Single-residue replacements in a nanobody directed at a SnoaL-like protein

The target was a SnoaL-like domain-containing protein from Nocardioides.

Target sequence: MDDPVVAQLAAYNAHDVDGFVACYAVDAVVTSGDGRSLMTGHAEMRDAYSRLFAHHADVHADVIERLCERDWVVDHERVLTGGETTGYVVAYQVRDGVISRVVILGD

Starting nanobody, numbered sequentially along its chain: QVQLVETGGGLVQAGGSLRLSCAASGRTSSIKVMAWFRQAPGTEREFVALIKRKGYTDYADSVKGRFVISRDNDKNMAYLQMNSLKSEDTAIYYCGASRLSYLPFSDTENQYDYWGQGTQVTVSS

The two are predicted to dock like this:
Amino acid sequence: MDDPVVAQLAAYNAHDVDGFVACYAVDAVVTSGDGRSLMTGHAEMRDAYSRLFAHHADVHADVIERLCERDWVVDHERVLTGGETTGYVVAYQVRDGVISRVVILGD
Amino acid sequence: QVQLVETGGGLVQAGGSLRLSCAASGRTSSIKVMAWFRQAPGTEREFVALIKRKGYTDYADSVKGRFVISRDNDKNMAYLQMNSLKSEDTAIYYCGASRLSYLPFSDTENQYDYWGQGTQVTVSS
């Protein structure tokens, strides 16, 4: 997988749960900016994103700005859900060709 | 630093209605999402409904069409109007609040920073 952050965005917008989860390490951790653990691992991730795509057929993410340094990618995302757009700042750490950590810095 | 207090629980006949209220106090300006969860004896706490500050709502499939969540941002209140109640709606209902509105996790208790003590709803047949 050449760029798992790009690949996971494509899978997200295709509502492809399996393709999305495959971009992540088996033990990938998602946290908030203050360090609270939100989700860990493929099973929790598959469950959450399956529900998201089932409930929100219009869900779509656009990356407005991307910054890359070493093994980190920081995206300013705009996500459409239920007719409402929300902005997020999200950091992804890539190790061994997959996303190992996600930090939701804010919305 | 945010306190949540639920009111409005009680005993109601099946098919009836009940309105729950959740009052938030303290540093309420940081709250992005308010939600209701419920827990019946012998089960895990399950998502019922959420509402974002701008008015976006989402519901568990089991309550969609019967329950309506609303909020009053000026009073820092969230409300759950429960209609067409069934015996399986019997549970302790908890109000939750989160400083984060990241949608994929918004129906899981891990996203919620603050919780009330709960209010009992009992639906008799």
């Amino acid at each position: 997988m050449d760029d798992p952050v790009v690949a996971q965005l494509a899978a997200y917008n295709a509502h492809d749960v399996d393709g999305f989860v495959a971009c992540y390490a088996v033990d990938a951790v998602v946290t908030s900016g203050d360090g609270r653990s939100l989700m860990t691992g493929h099973a929790e991730m598959r469950d959450a994103y399956s529900r998201l795509f089932a409930h929100h057929a219009d869900v779509h993410a656009d990356v407005i700005e991307r910054l890359c340094e070493r093994d980190w990618v920081v995206d300013h995302e705009r996500v459409l859900t239920g007719g409402e757009t929300t902005g997020y700042v999200v950091a992804y750490q890539v190790r061994d060709g997959v996303i190992s950590r996600v930090v939701i810095l804010g919305d | 630093q945010v306190q949540l207090v639920e009111t409005g629980g009680g005993l109601v006949q099946a098919g009836g209605s009940l309105r729950l209220s959740c009052a938030a106090s303290g540093r309420t300006s940081s709250i992005k999402v308010m939600a209701w969860f419920r827990q019946a004896p012998g089960t895990e706490r399950e998502f019922v409904a959420l509402i974002k500050r701008k008015g976006y709502t989402d519901y568990a499939d089991s309550v969609k069409g019967r329950f309506v969540i609303s909020r009053d941002n000026d009073k820092n209140m969230a409300y759950l109007q429960m209609n067409s109640l069934k015996s399986e709606d019997t549970a302790i209902y908890y109000c939750g609040a989160s400083r984060l509105s990241y949608l994929p996790f918004s129906d899981t208790e891990n996203q919620y920073d603050y919780w009330g003590q709960g209010t009992q709803v009992t639906v008799s047949s």

All structures and binding changes were computed predictions, not measurements.

Trial 1. The first replacement was binder tyrosine 102 to arginine, in CDR3, where the ring lay against target Tyr88 and Ile104. By the model's reckoning, the variant was a weaker binder than the starting design. Arginine kept both neighbours and added a salt bridge to target Glu77 and a backbone hydrogen bond to Tyr88. These gains may not have repaid the cost of burying a charge.

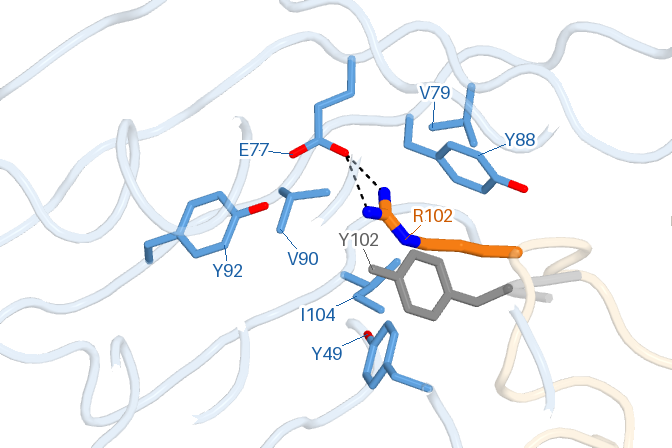
Binder tyrosine 102 (gray) to arginine (orange), with target residues including Glu77, Tyr88 and Ile104 in blue. Here and below, any dashes link polar atoms that lie close in one sampled model; a bond that most other predictions lack is treated as absent in the text.

Trial 2. Binder leucine 100, a CDR3 residue touching target Ile104, was changed to tyrosine. The replacement was likely a setback. Tyrosine left Ile104 to lie against target Asp34 and Arg36, hydrogen bonding to the aspartate. The larger, more polar side chain perhaps fitted this spot less well.

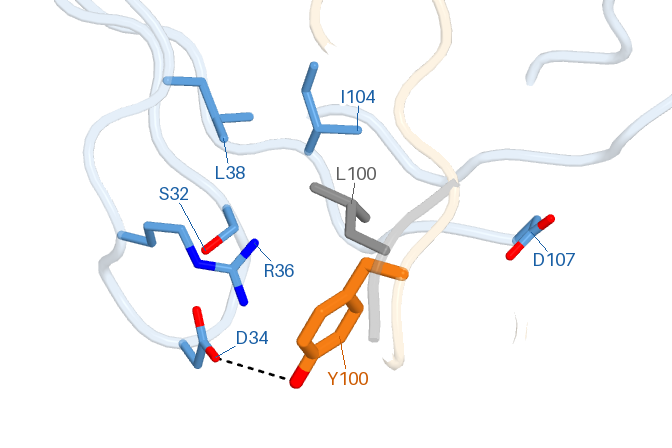
Leucine 100 to tyrosine, with target Asp34, Arg36 and Ile104.

Trial 3. Binder tyrosine 59, in CDR2, only grazed target His55 and was changed to phenylalanine. The variant was predicted to bind about as well as the starting design, which was retained. Phenylalanine made no persistent target contact, suggesting that the hydroxyl had contributed little.

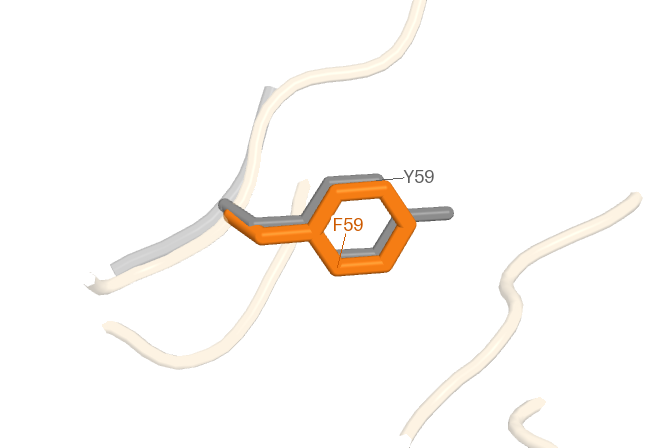
Tyrosine 59 to phenylalanine, with no target residue near enough to be drawn.

Trial 4. Binder phenylalanine 105, in CDR3, rested on a hydrophobic patch of target Val30, Leu38 and Met39 and was changed to methionine. Predicted affinity was on a par with the starting design, and the replacement was not kept. Methionine touched only Met39, and binder Tyr102 lost contact with target Tyr88. A flexible nonpolar chain apparently sufficed in this design.

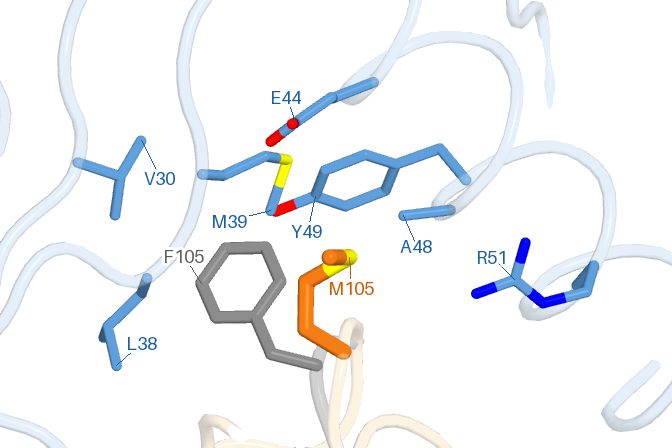
Phenylalanine 105 to methionine, with target Val30, Leu38 and Met39.

Trial 5. Binder aspartate 107, a CDR3 residue salt-bridged to target Arg51, was changed to glutamate. The model judged the variant as good a binder as the starting design, which stayed in place. Glutamate preserved the bridge and also leaned against Arg51, so the extra length seemed tolerable here.

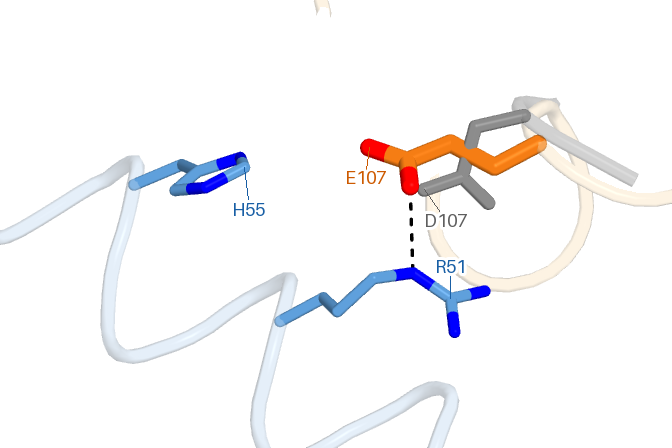
Binder aspartate 107 to glutamate, with target Arg51 and His55.

Trial 6. Binder serine 98, in CDR3, lay just within reach of target Arg36 and was changed to aspartate. This was likely a step back from the starting design. Aspartate formed a salt bridge with Arg36, but binder Ser101 lost its hydrogen bonds to target Asp107. The new ion pair may have shifted the loop at the expense of more useful bonds.

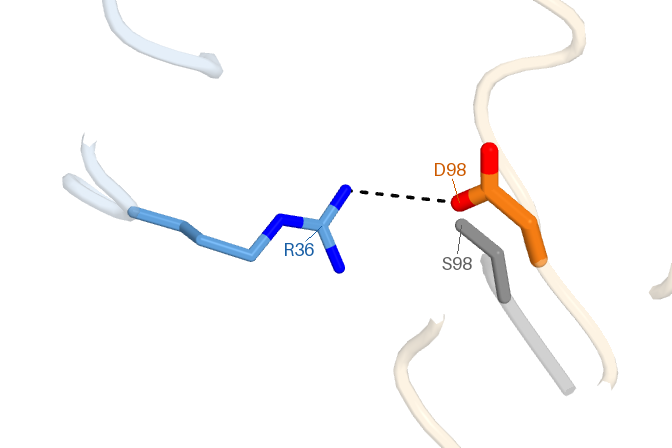
Serine 98 to aspartate, with target Arg36.

Trial 7. Binder serine 101, in CDR3, was changed to threonine. Its backbone had hydrogen bonded to target Tyr88 and Asp107, and its hydroxyl to the same aspartate. The variant was expected to bind worse than the starting design. Threonine kept only the Tyr88 bond. Despite gains elsewhere, binder Leu103 also parted from target Leu52 and His56, and binder Phe105 from target Val30, suggesting that the added methyl group displaced the loop.

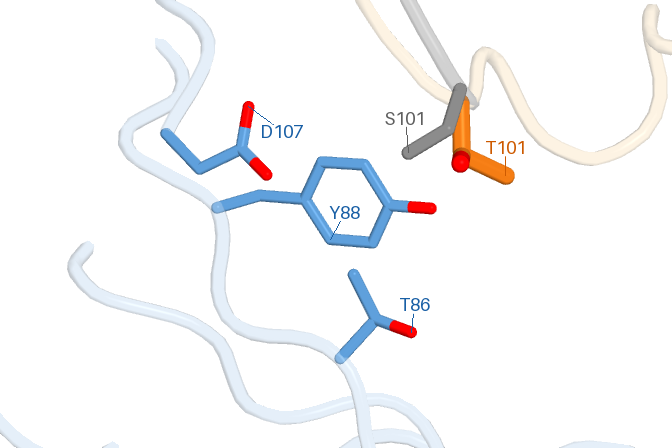
Serine 101 to threonine, with target Thr86, Tyr88 and Asp107.

Trial 8. Binder tyrosine 56, in CDR2, was changed to methionine. It had hydrogen bonded to target His56 and lain against that residue, Thr81 and Gly82. The variant showed a predicted gain in affinity and became the best design so far. Methionine settled against target Gly82 and Glu84. Binder Lys52 gained a salt bridge to Glu84, binder Lys54 also reached that glutamate, and binder Asp58 paired with target Arg51. The slimmer, flexible side chain may have let CDR2 sit closer.

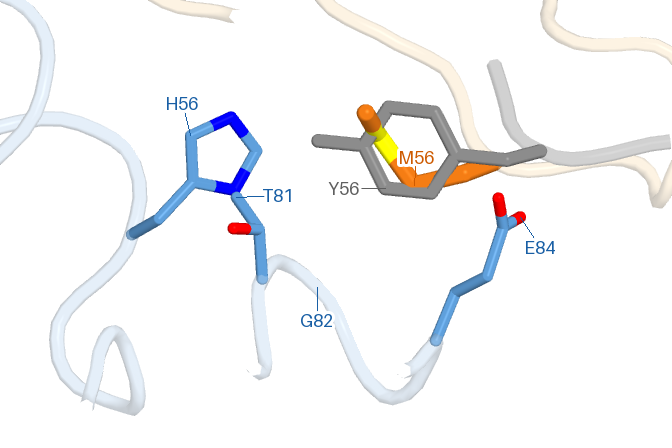
Binder tyrosine 56 to methionine, with target His56, Thr81, Gly82 and Glu84.

Trial 9. With Met56 carried forward, binder phenylalanine 105, now touching target Val30, Leu38, Met39 and Ile104, was changed to isoleucine. By the model's estimate, the variant matched the best design so far, and it was not adopted. Isoleucine reached only Leu38 and Met39, and some polar contacts elsewhere lapsed. Binder Leu100 and Tyr102 made new contacts on the same patch, which possibly compensated.

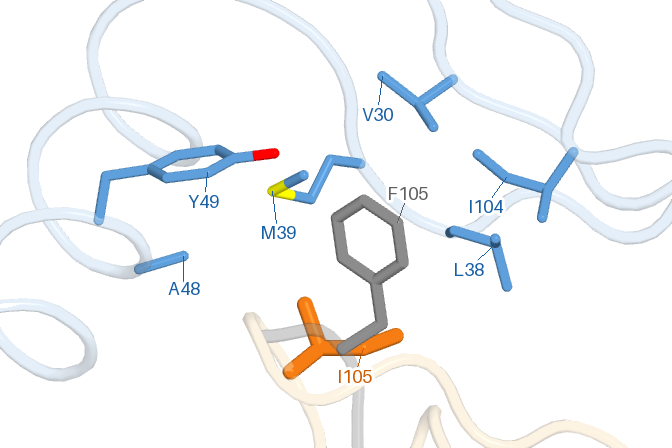
Phenylalanine 105 to isoleucine, with target Val30, Leu38, Met39 and Ile104.

Trial 10. Binder lysine 52, in CDR2, lay alongside target Glu84 in a salt bridge and was changed to arginine. The replacement was likely an improvement, and it joined Met56 in the best design so far. Arginine held the Glu84 contacts and added hydrogen bonds to target Thr86 and Tyr88, although the bridge from binder Asp58 to target Arg51 disappeared. The benefit plausibly came from the broad guanidinium group, which can engage a carboxylate and nearby hydroxyls at once.

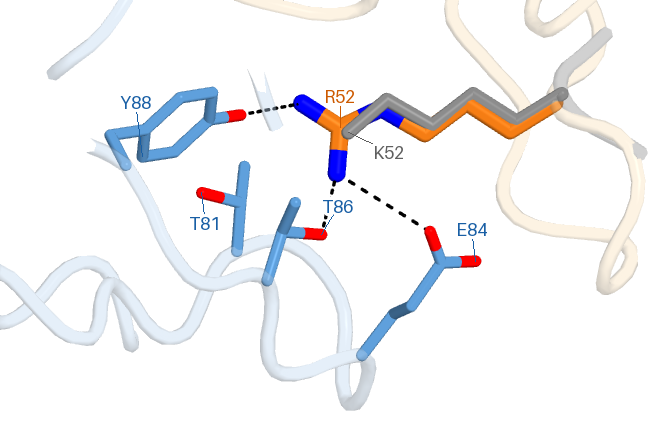
Lysine 52 to arginine, with target Glu84, Thr86 and Tyr88.

Trial 11. Binder proline 104, in CDR3, nestled against Ala48, Tyr49 and Leu52 of a target helix and was changed to alanine. The variant was predicted to bind less well than the best design so far. Alanine touched only Tyr49, and binder Asp61 lost its hydrogen bond to target His55. Proline's ring presumably both covered the helix face and stiffened the loop.

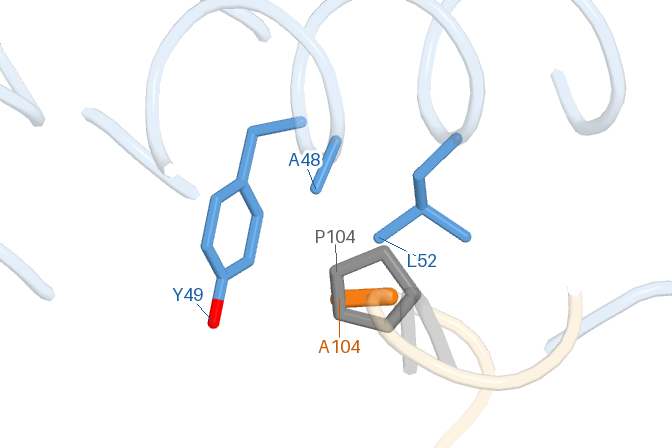
Proline 104 to alanine, with target Ala48, Tyr49 and Leu52.

Trial 12. Binder tyrosine 102, still against target Tyr88 and Ile104, was again changed to arginine. Predicted affinity fell far below that of the best design so far. Arginine once more kept those neighbours and paired with target Glu77, but binder Arg52 lost its bond to target Thr86, and binder Lys54 left target Glu84. A disturbed CDR2 may have compounded the cost of placing a charge in nonpolar surroundings.

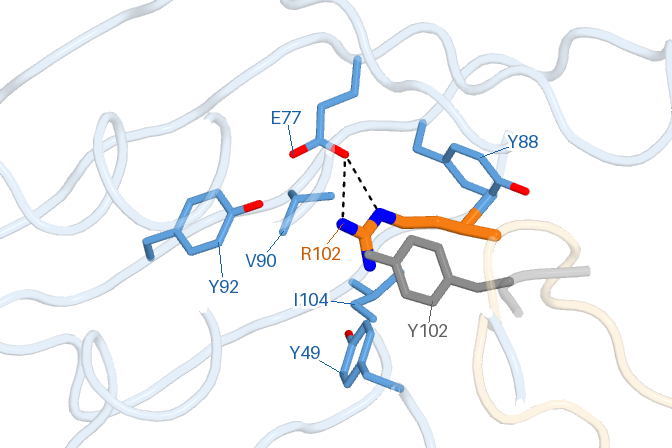
Tyrosine 102 to arginine, with target Glu77, Tyr88 and Ile104.

Trial 13. Binder arginine 52, which engaged target Glu84, Thr86 and Tyr88, was changed to glycine. The model rated the variant a weaker binder than the best design so far. Only a faint contact with Glu84 remained, supporting the inference that the salt bridge and hydrogen bonds of the arginine mattered.

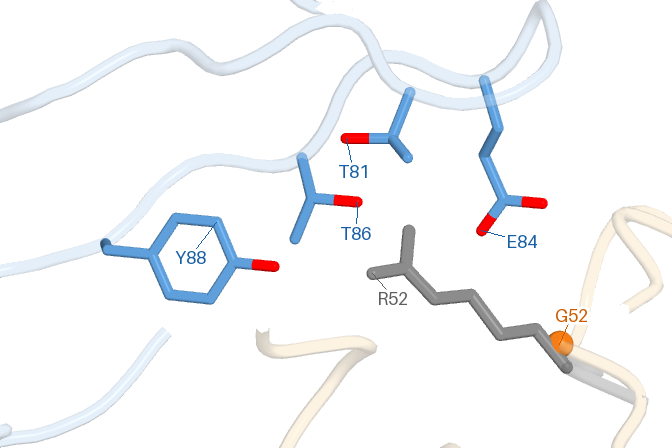
Arginine 52 to glycine, with target Glu84, Thr86 and Tyr88.

Trial 14. Binder arginine 99, in CDR3, was changed to tyrosine. It had formed a salt bridge with target Asp34 while sitting near the positive charge of target Arg36. The replacement was likely detrimental. Tyrosine found no lasting partner, and backbone hydrogen bonds from binder Met56 to target Glu84 and binder Asn110 to target Arg36 vanished. The attraction to Asp34 had apparently outweighed any repulsion.

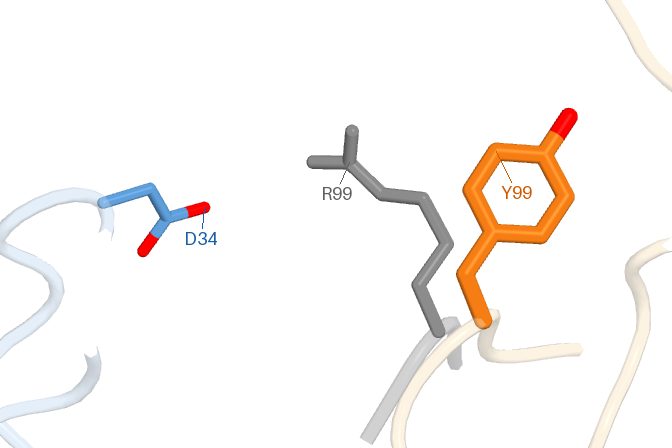
Arginine 99 to tyrosine, with target Asp34.

Trial 15. Binder phenylalanine 105, spanning target Val30, Leu38, Met39 and Ile104, was changed to leucine. The variant was expected to bind more weakly than the best design so far. Leucine retained only Leu38 and Met39, and CDR2 lost contacts, including the bond from binder Arg52 to target Tyr88. Reduced coverage may have contributed, although smaller side chains had been tolerated in earlier designs.

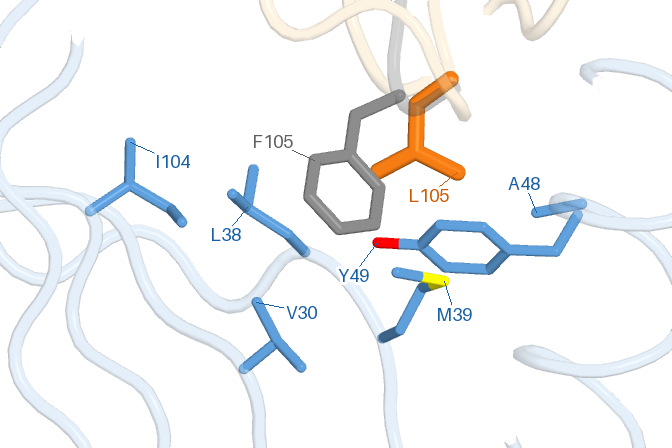
Phenylalanine 105 to leucine, with target Val30, Leu38, Met39 and Ile104.

Trial 16. Binder leucine 100, which by now only brushed target Ser32, Arg36 and Asp107, was changed to isoleucine. Computed affinity dropped relative to the best design so far. Isoleucine had no consistent target contact, a difference too small to explain the result. Branching next to the backbone might have strained the loop.

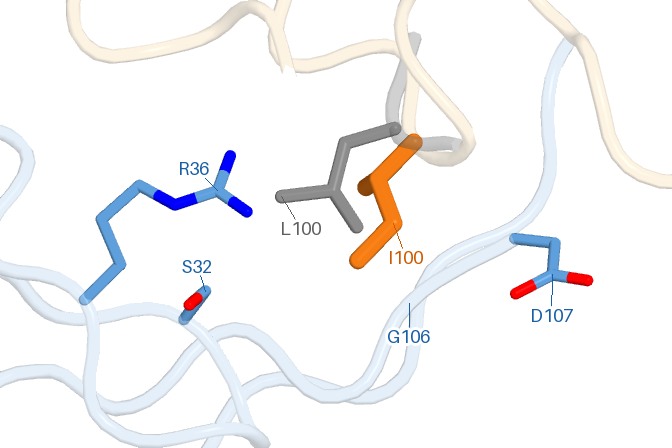
Leucine 100 to isoleucine, with target Ser32, Arg36 and Asp107.

Trial 17. Binder aspartate 107, still paired with target Arg51, was again changed to glutamate. By the model's reckoning, this gave a weaker binder than the best design so far. The salt bridge survived, and only the contact of binder Lys54 with target Glu84 was lost. The contacts did not clearly explain the difference from trial 5.

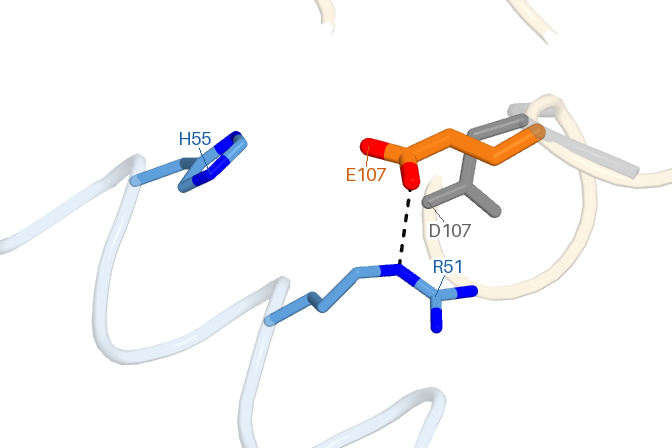
Binder aspartate 107 to glutamate, with target Arg51 and His55.

Trial 18. Binder phenylalanine 105, seated on target Val30, Leu38, Met39 and Ile104, was changed to isoleucine, this time with binder Arg52 present. The replacement was likely a setback. Isoleucine again reached only Leu38 and Met39, while binder Tyr102 gained target Val30 and Leu38 but left Tyr88. That departure, absent in trial 9, may have mattered, though it had carried no evident cost in trial 4.

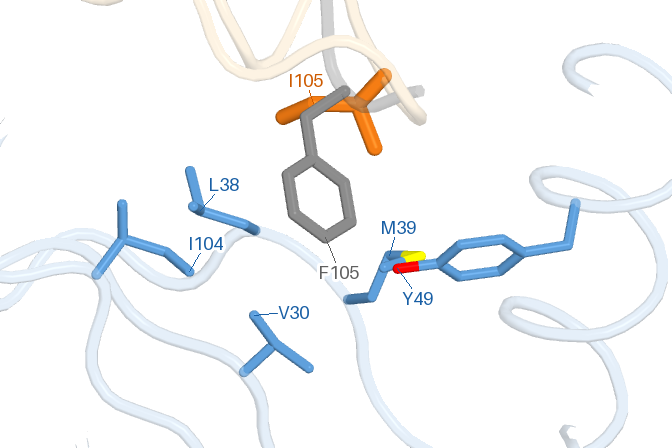
Phenylalanine 105 to isoleucine, with target Val30, Leu38, Met39 and Ile104.

The best design overall combined tyrosine 56 to methionine with lysine 52 to arginine. It was predicted to bind far better than the starting nanobody, with moderate confidence in the modelled interface.

Final sequence: QVQLVETGGGLVQAGGSLRLSCAASGRTSSIKVMAWFRQAPGTEREFVALIRRKGMTDYADSVKGRFVISRDNDKNMAYLQMNSLKSEDTAIYYCGASRLSYLPFSDTENQYDYWGQGTQVTVSS

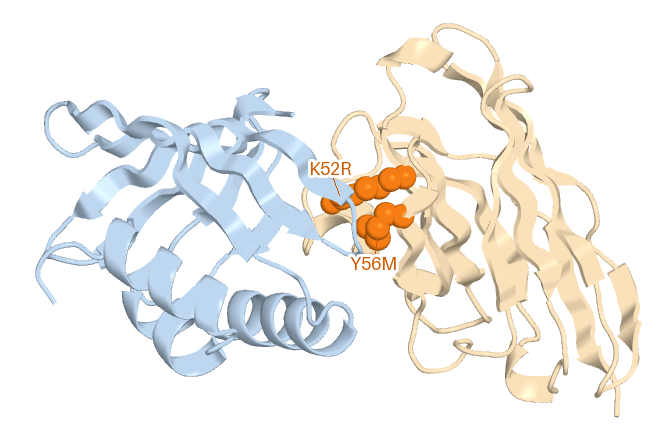
The final complex, with the target pale blue, the binder pale orange and the replaced side chains, Arg52 and Met56, as orange spheres.

In CDR2, the predictions favored a flexible, nonpolar methionine at binder position 56, beside target Gly82 and Glu84, and an arginine at position 52 that reached target Glu84, Thr86 and Tyr88 together. In CDR3, they favored the original rings on the target's nonpolar surface: binder Tyr102 against target Tyr88 and Ile104, binder Pro104 against the helix, and binder Phe105 across target Val30, Leu38, Met39 and Ile104. Around these, they favored a small serine at binder position 101 for target Asp107, an arginine at 99 for target Asp34, and an aspartate at 107 for target Arg51.

The predictions argued against adding salt bridges through arginine at binder position 102 or aspartate at 98, against branching near the backbone at 100 or 101, and against tyrosine at 99 or 100. They also cautioned against trusting neutral replacements in a new context, since isoleucine at 105 and glutamate at 107 were tolerated early but disfavored once both CDR2 replacements were in place.